# Shaping a nanobody against a cyclophilin-like protein

The target is a cyclophilin-like domain-containing protein from Ructibacterium gallinarum. Its binding site combines a patch of strands with the neighbouring loops, and the binder is a nanobody, a single antibody domain with three binding loops, CDR1 to CDR3.

Target sequence: MKETNDSDNIVKITVNGHTFTAVLYDNDTAKAFKAMLPMTITMNELNRNEKYYYFDSSFPTDSTRPGTMKEGDLMLYGSSCLVLFYETFQSSYNYTKIGYIDDTAGLKNALGSGNVTVTYE

Starting nanobody sequence: QVQLQESGGGLVQPGGSLRLSCAASGSISSIFEMGWYRQAPGKQREQVATINRFGAEAYADSVKGRFTISRDNAKNTVYLQMNSLKPEDTAVYYCNAISRIGAIAFPDSWGQGTQVTVSS

Modelled complex:
Amino acid sequence: MKETNDSDNIVKITVNGHTFTAVLYDNDTAKAFKAMLPMTITMNELNRNEKYYYFDSSFPTDSTRPGTMKEGDLMLYGSSCLVLFYETFQSSYNYTKIGYIDDTAGLKNALGSGNVTVTYE
Amino acid sequence: QVQLQESGGGLVQPGGSLRLSCAASGSISSIFEMGWYRQAPGKQREQVATINRFGAEAYADSVKGRFTISRDNAKNTVYLQMNSLKPEDTAVYYCNAISRIGAIAFPDSWGQGTQVTVSS
Repeated sequence: MKETNDSDNIVKITVNGHTFTAVLYDNDTAKAFKAMLPMTITMNELNRNEKYYYFDSSFPTDSTRPGTMKEGDLMLYGSSCLVLFYETFQSSYNYTKIGYIDDTAGLKNALGSGNVTVTYE
Repeated sequence: QVQLQESGGGLVQPGGSLRLSCAASGSISSIFEMGWYRQAPGKQREQVATINRFGAEAYADSVKGRFTISRDNAKNTVYLQMNSLKPEDTAVYYCNAISRIGAIAFPDSWGQGTQVTVSS
């Protein structure tokens, strides 16, 4: 059975055979992101704490400065850069919220230290 | 760092037009995206329009079809053409520039703002 209500604010993230569940925020950016799914992309490594991917298109933004980025945060940098965090650390950068992974157990190990292919659906 | 200079704000009647300009100087090679944001009294700052180095544009729903962002790369300047202005467009408009991810310690720059007032 397909779960349409859960799919409306839920994204399945699959990487290296492991599956994680992200919960989307109720905002225009998250809606635009969901509309692009399913997708499989190669995300680039940055700073040993995040993976990023630049889209060809731009999203609406509502940029804030969280101060602390948390493992499992799924964010937009600028208007076209998807960012998935796998460490918790202090940052002075601004991001628009997309969603977050509630249970991050194993996320860092699944993502690994380099570029990685990730499926969002 | 990038320095941003806005101009073109002012007082206009409903239905009128204004064109805002934002000239960028300084470390401009790091800029990936420029855009316009606005803040009305008592409200949070909101995106109006953005344009990135590949020409991709985004607009707030409230301004689609009325506002157009454009860029003149030779002048390192972005413009916001605002047509069919409404009283609810009244706000301070801010220019913003955002560098590529991972570049420089301060990832974005803001102008001082320019007031747009739409009143009958």

All structures and effects described here are a structural model's predictions, plausible but untested by experiment. Residues are numbered sequentially along each chain, without an antibody numbering scheme.

At the start, the binder's CDR3 lies against target L46, Y52, Y54, Y77 and C81 and reaches target Y93 and N94. CDR1 meets target Y54, G78 and S79, while CDR2 and the framework face the target loop from D56 to T61. Every change is in the binder, and each variant is compared with the baseline, the best design so far.

## CDR2 and the flank of CDR3

The first variant is F54A+E57T. Binder F54 has no stable contact, and binder E57 only grazes target S58. The F54A+E57T form is predicted to grip the target more tightly, and it becomes the baseline. Neither new side chain adds a contact, but binder T50 gains a hydrogen bond to target S79. Shedding a bulky ring and a charge may let CDR2 settle differently, though neither change can take the credit alone.

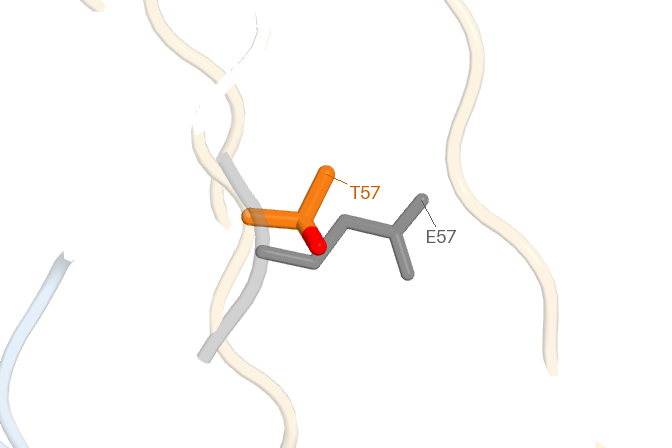
E57T is shown with no target residue near enough to draw; close-ups use gray for the old side chain, orange for the new and blue for target residues. Throughout, dashed lines are the polar contacts of just the one model drawn; the discussion ignores those that don't recur across predictions.

N52A+D108P replaces binder N52, which hydrogen-bonds to target S80, and binder D108, which hydrogen-bonds to target N94. For this mutant, predicted binding is greatly diminished. The model cannot place the binder reliably. Neither alanine nor proline has a hydrogen-bonding side chain, and proline also restricts the backbone, so either change could be responsible.

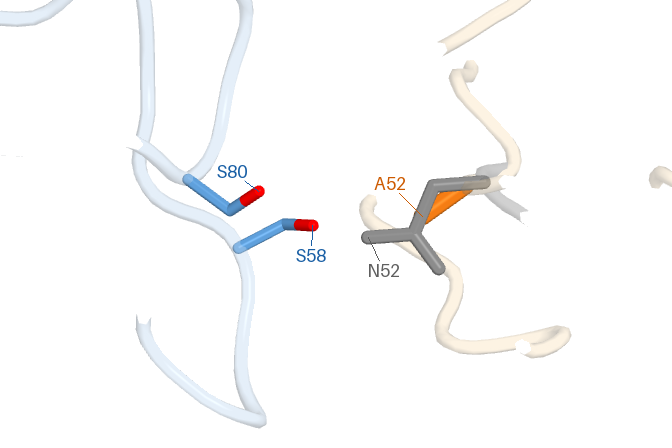
N52A, overlaid on the baseline pose, is shown with target S58 and S80.

In A56G+F106Y, the binder's A56 starts against target S57, and its F106 just brushes target S92. Against the baseline, the pair likely wins on binding, and both changes are carried forward. The backbone of binder G56 now hydrogen-bonds to target S58. Binder N52 gains hydrogen bonds to target S58 and the backbone of target D56, and binder A54 rests on that same D56. Binder Y106 has no lasting contact. This suggests, without isolating the effect, that small, flexible glycine lets CDR2 fit the target loop more closely.

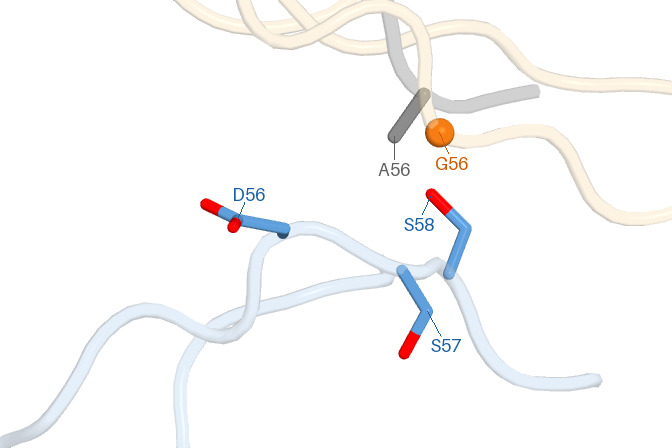
A56G is shown beside target D56, S57 and S58.

## The hydrophobic patch and the loops around it

E33S+I101F alters binder E33, which lies against target G78 and S79 and hydrogen-bonds to that serine's side chain and backbone. It also alters binder I101, which nestles among target L46, Y52, Y54, Y77 and C81, its backbone hydrogen-bonded to Y54. Following these changes, the binder is expected to bind far more weakly. No dependable pose emerges. Serine may be too short to replace glutamate, and a flat ring may not fit where branched isoleucine does.

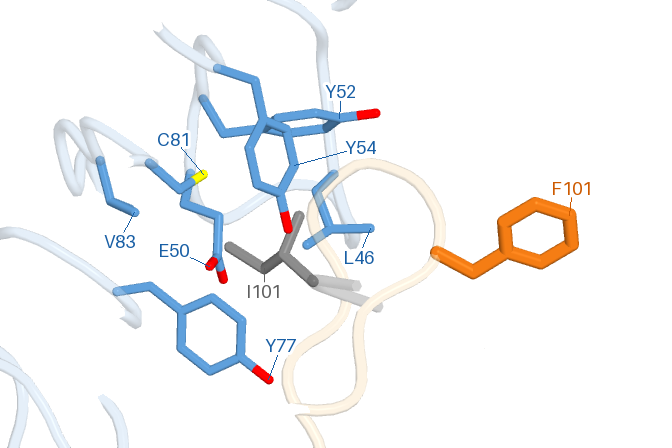
I101F, overlaid on the baseline pose, is shown among target L46, Y52, Y54, Y77 and C81.

G56S+A103E changes binder G56, with its backbone bond to target S58, and binder A103, which has no regular partner. This form is modelled to grip the target much less tightly. Binder S56 touches target S57 and hydrogen-bonds to the backbone of target D56. However, binder N52 loses its own bond to that backbone, and binder Q47 and T50 lose theirs to target S79. The serine's local gains may come at the expense of the wider network, though the added glutamate could also contribute.

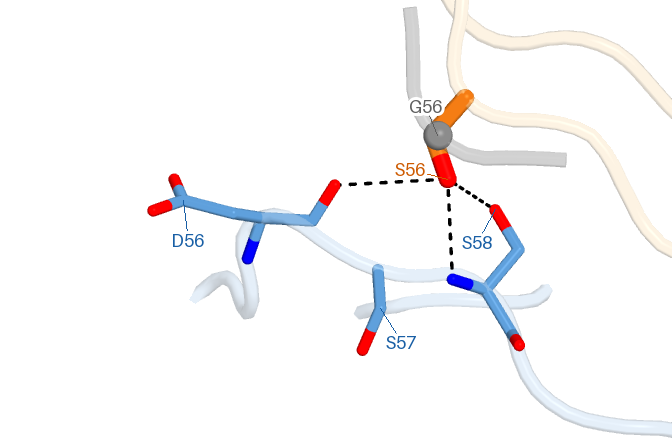
G56S is shown with target D56, S57 and S58.

I98V+I101M exchanges hydrophobic residues at binder I98, which rests on target Y77 and G78, and at binder I101 in the hydrophobic patch. Computed binding for this mutant is sharply diminished. Binder V98 keeps target Y77 but loses G78. Binder M101 reaches target V83 and keeps the backbone bond to target Y54, yet no longer packs against that residue. Shape therefore seems to matter here as well as hydrophobicity.

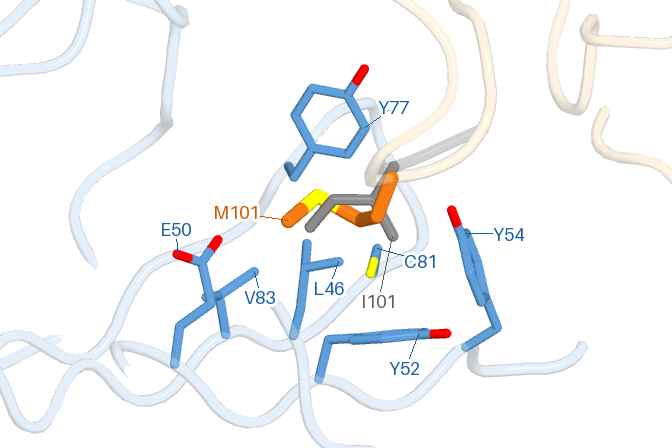
I101M is shown among target L46, Y52, Y54, Y77, C81 and V83.

G56Y+P107E replaces the binder glycine bonded to target S58, along with binder P107, which sits on target Y93. Against the baseline, it likely loses heavily on binding. Its position on the target is uncertain. Tyrosine may crowd the CDR2 contact, while glutamate gives up a rigid proline ring well suited to lying against an aromatic side chain.

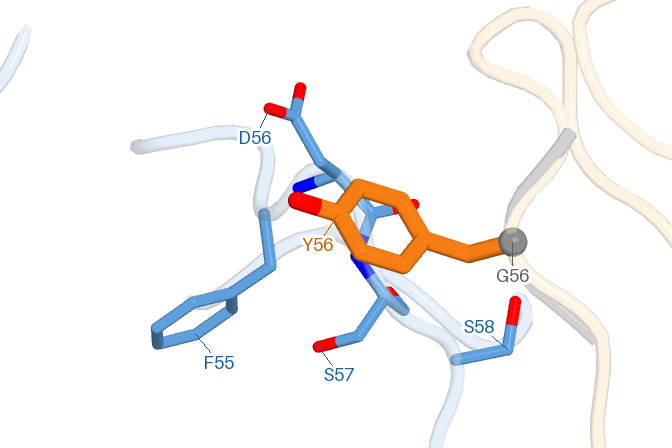
G56Y, overlaid on the baseline pose, is shown with target F55, D56, S57 and S58.

In E33L+P107R, the outgoing binder residues are E33, hydrogen-bonded to target S79, and P107, against target Y93. After these changes, the binder is predicted to bind much more weakly. The model finds no trustworthy arrangement. Leucine cannot make glutamate's side-chain hydrogen bonds, and arginine is far more flexible than proline, so both are plausible causes.

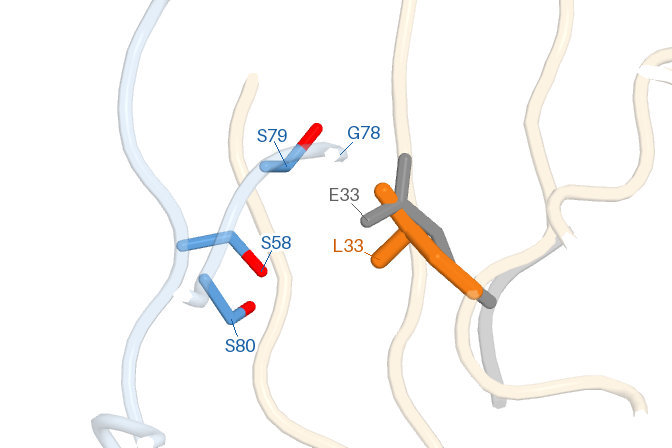
E33L, overlaid on the baseline pose, is shown with target S58, G78, S79 and S80.

I101W+I104M changes binder I101 in the hydrophobic patch and binder I104, which in this baseline only skims target Y93. The resulting form is expected to grip far less tightly. Binder W101 merely brushes target L46 and Y93, without isoleucine's packing or backbone bond, and binder M104 makes no stable contact. Tryptophan is probably too large to sit where isoleucine does.

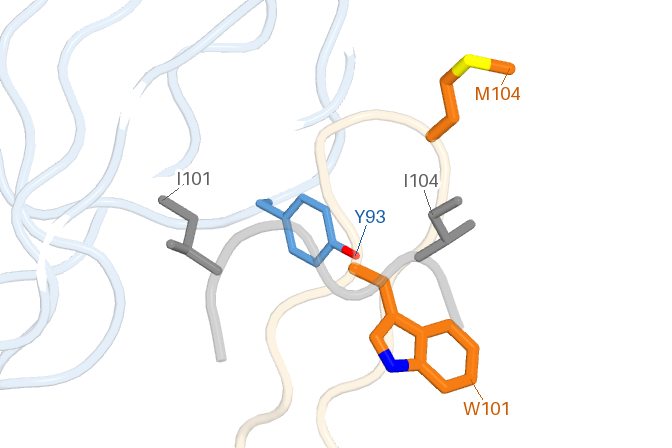
I101W+I104M is shown near target Y93, with the old binder overlaid on the new pose.

## Along the CDR2 edge and across to CDR3

A58T is a single change at binder A58, which lies against target S58 and F59. In this mutant, predicted binding is diminished. Binder T58 only grazes those residues. Binder Q47 loses its hydrogen bonds to target S79 and the target T61 backbone, and binder T50 loses its bond to target S79, although binder D108 gains one to target N94. The branched threonine seems to push this edge out of register.

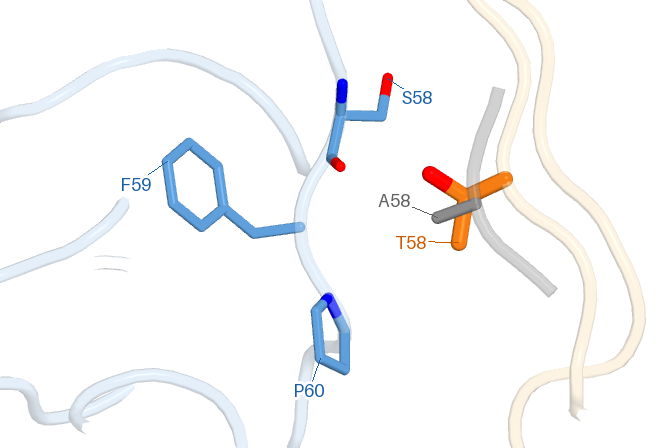
A58T is shown beside target S58, F59 and P60.

T50K+G56A replaces binder T50, hydrogen-bonded to target S79, and returns binder G56, bonded to target S58, to alanine. Against the baseline, the pair likely loses on binding by a wide margin. No reliable pose results. Because the starting design docks with alanine at binder position 56, the long, charged lysine is the stronger suspect, though it is not tested alone.

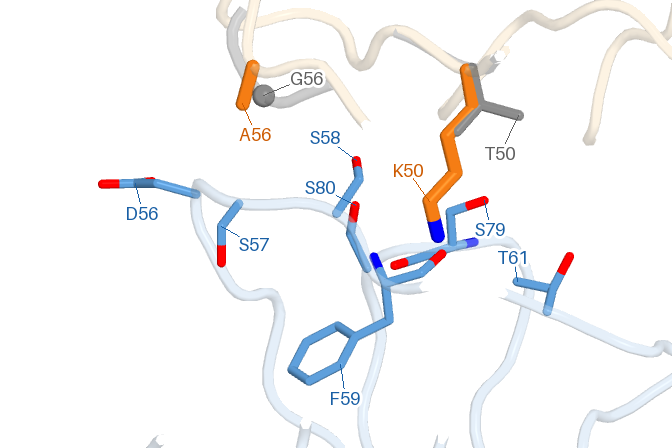
T50K+G56A, overlaid on the baseline pose, is shown with target D56, S57, S58, F59, T61, S79 and S80.

G56H+T57D+I101F alters binder G56 and T57, which respectively bond to and graze target S58, plus binder I101 in the hydrophobic patch. Following these changes, the binder is computed to bind far more weakly. Its placement is too uncertain to read contacts from. Rings at binder positions 56 and 101 may crowd separate parts of the site, and the aspartate's role is unknown.

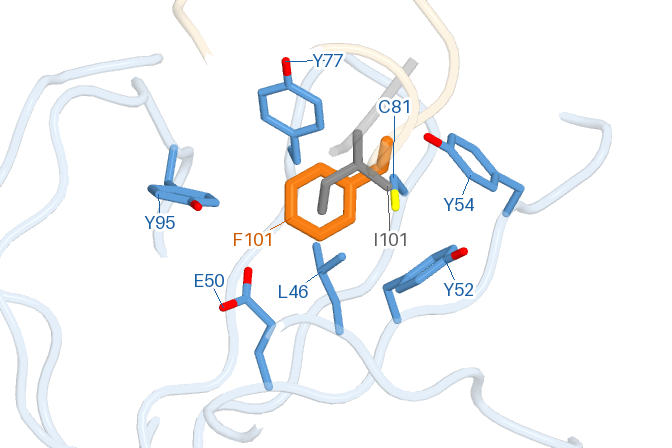
I101F is shown with target L46, Y52, Y54, Y77, C81 and Y95.

N52R+I101S+P107D involves binder N52, hydrogen-bonded to target D56, S58 and S80, binder I101 in the patch, and binder P107 on target Y93. This form is predicted to hold the target much less tightly. Again the model settles on no clear pose. Arginine may be too long for asparagine's network, while serine and aspartate offer little nonpolar surface for packing.

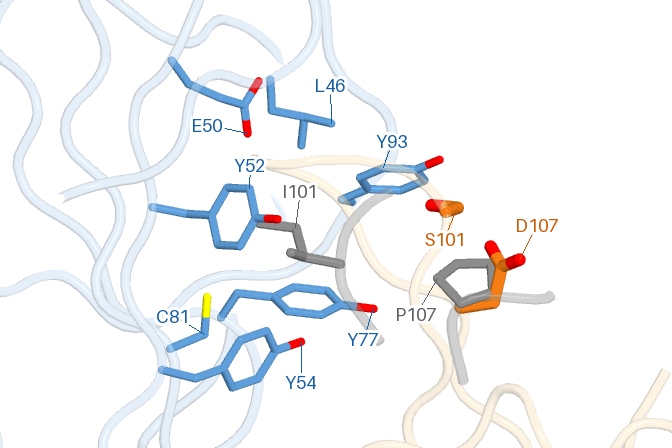
I101S and P107D, overlaid on the baseline pose, are shown with target L46, Y52, Y54, Y77, C81 and Y93.

## Polar loop contacts and the surface around target Y54

D108E lengthens binder D108, which in this baseline makes only slight contact with target N94. The mutant's predicted binding is enhanced, and it becomes the baseline. Binder E108 both hydrogen-bonds to target N94 and packs against it. Since the charge is the same and the change stands alone, the reach of an extra methylene group is the likely explanation.

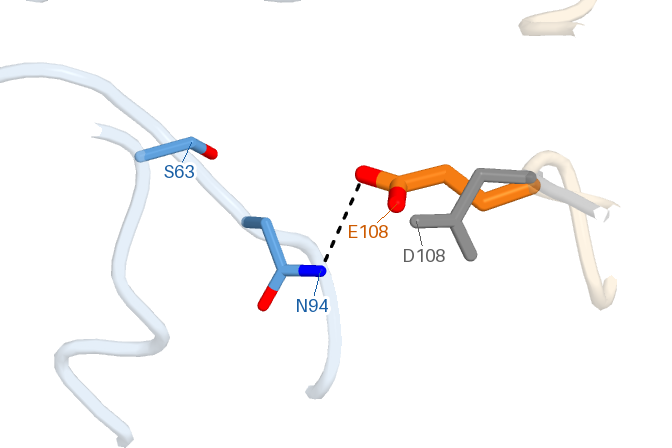
D108E is shown with target S63 and N94.

N52S+G56L changes binder N52, with its bonds to target D56, S58 and S80, and binder G56, whose backbone also bonds to target S58. Set against the new baseline, it likely loses badly on binding. The binder cannot be positioned with confidence. Serine may fall short of asparagine's partners, and leucine may hold the facing loops apart.

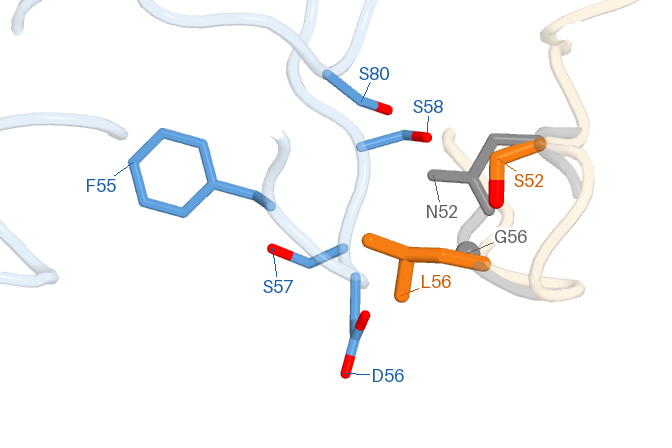
N52S+G56L, overlaid on the baseline pose, is shown with target F55, D56, S57, S58 and S80.

In G56H+A58P, both outgoing binder residues meet target S58, G56 through its backbone and A58 by packing. With these changes, the binder is expected to bind much more weakly. Binder H56 lies against target S57 and S58 and hydrogen-bonds to the latter, which binder P58 scarcely reaches. The backbone of binder G102 gains a bond to target Y93. Meanwhile, binder E33 loses its packing on target G78 and S79, and binder Q47 loses a bond to the target F59 backbone. Accommodating the new residues appears to unsettle the surrounding interface.

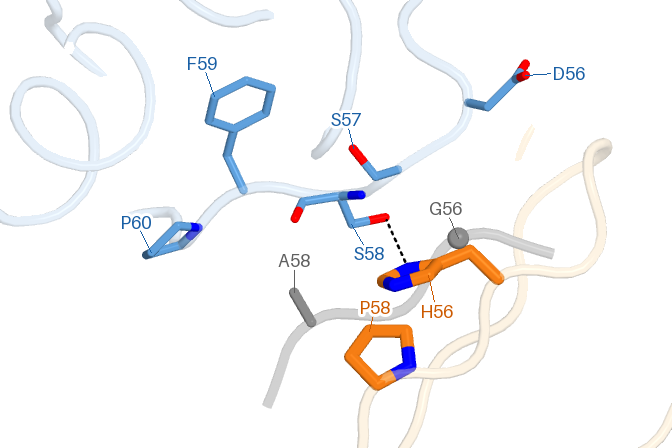
G56H+A58P is shown along target D56, S57, S58, F59 and P60.

F32Q+R100I+A103D changes binder F32, which rests on target Y54, binder R100, which grazes target Y54 and Y77, and binder A103, which has no stable contact. This form is predicted to grip the target more tightly, and its changes are kept. Binder Q32 retains the packing on target Y54, binder I100 now packs there too, and binder D103 lightly touches target Y93. Fuller cover of target Y54 may explain the gain, but the individual contributions cannot be separated.

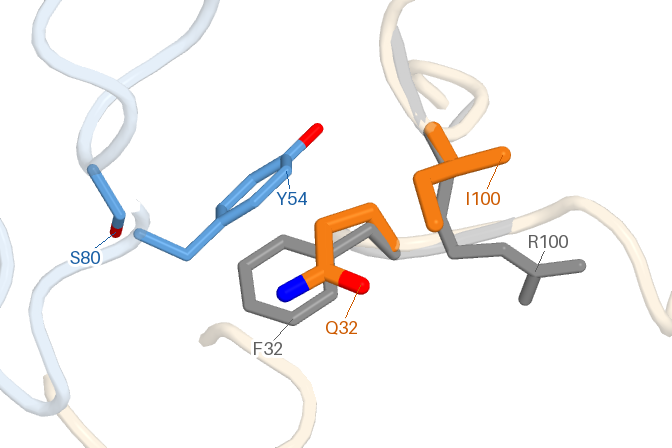
F32Q and R100I are shown with target Y54 and S80.

## The whole interface

The best design carries F32Q+F54A+A56G+E57T+R100I+A103D+F106Y+D108E. It is predicted to bind far better than the start, and its interface is modelled with confidence.

Final nanobody sequence: QVQLQESGGGLVQPGGSLRLSCAASGSISSIQEMGWYRQAPGKQREQVATINRAGGTAYADSVKGRFTISRDNAKNTVYLQMNSLKPEDTAVYYCNAISIIGDIAYPESWGQGTQVTVSS

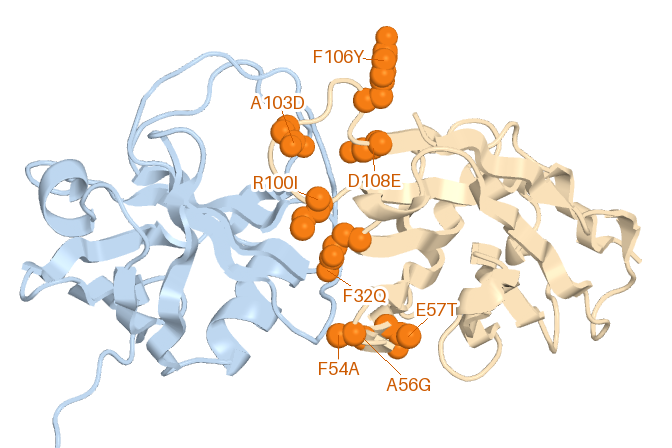
The final complex is shown with the target in pale blue, the binder in pale orange and the side chains that differ from the start as orange spheres.

On the target's hydrophobic patch of L46, Y52, Y54, Y77 and C81, the predictions favor a branched aliphatic side chain, binder I101. It is supported by binder I98 on target Y77 and G78, and by binder Q32 and I100 on target Y54. Nearby, they favor binder P107 against target Y93 and a glutamate at binder position 108, long enough to reach target N94.

Along the serine-rich target loops, they favor close approach and well-placed hydrogen bonds. Binder E33 and T50 engage target S79, binder N52 links target S58 and S80, and the binder's framework Q47 holds the target backbone at F59 and T61. Small residues, binder G56 and A58, appear to leave room for this network.

The predictions argue against added bulk at binder positions 56 and 58, and against replacing binder E33, T50, N52, I98, I101 or P107. Apart from A58T, these warnings rest on combined changes, so they are firmest where the pattern recurs, at binder G56 and I101. Overall, the predictions favor changes that extend contact at the edges while leaving the central packing and the loop hydrogen bonds intact.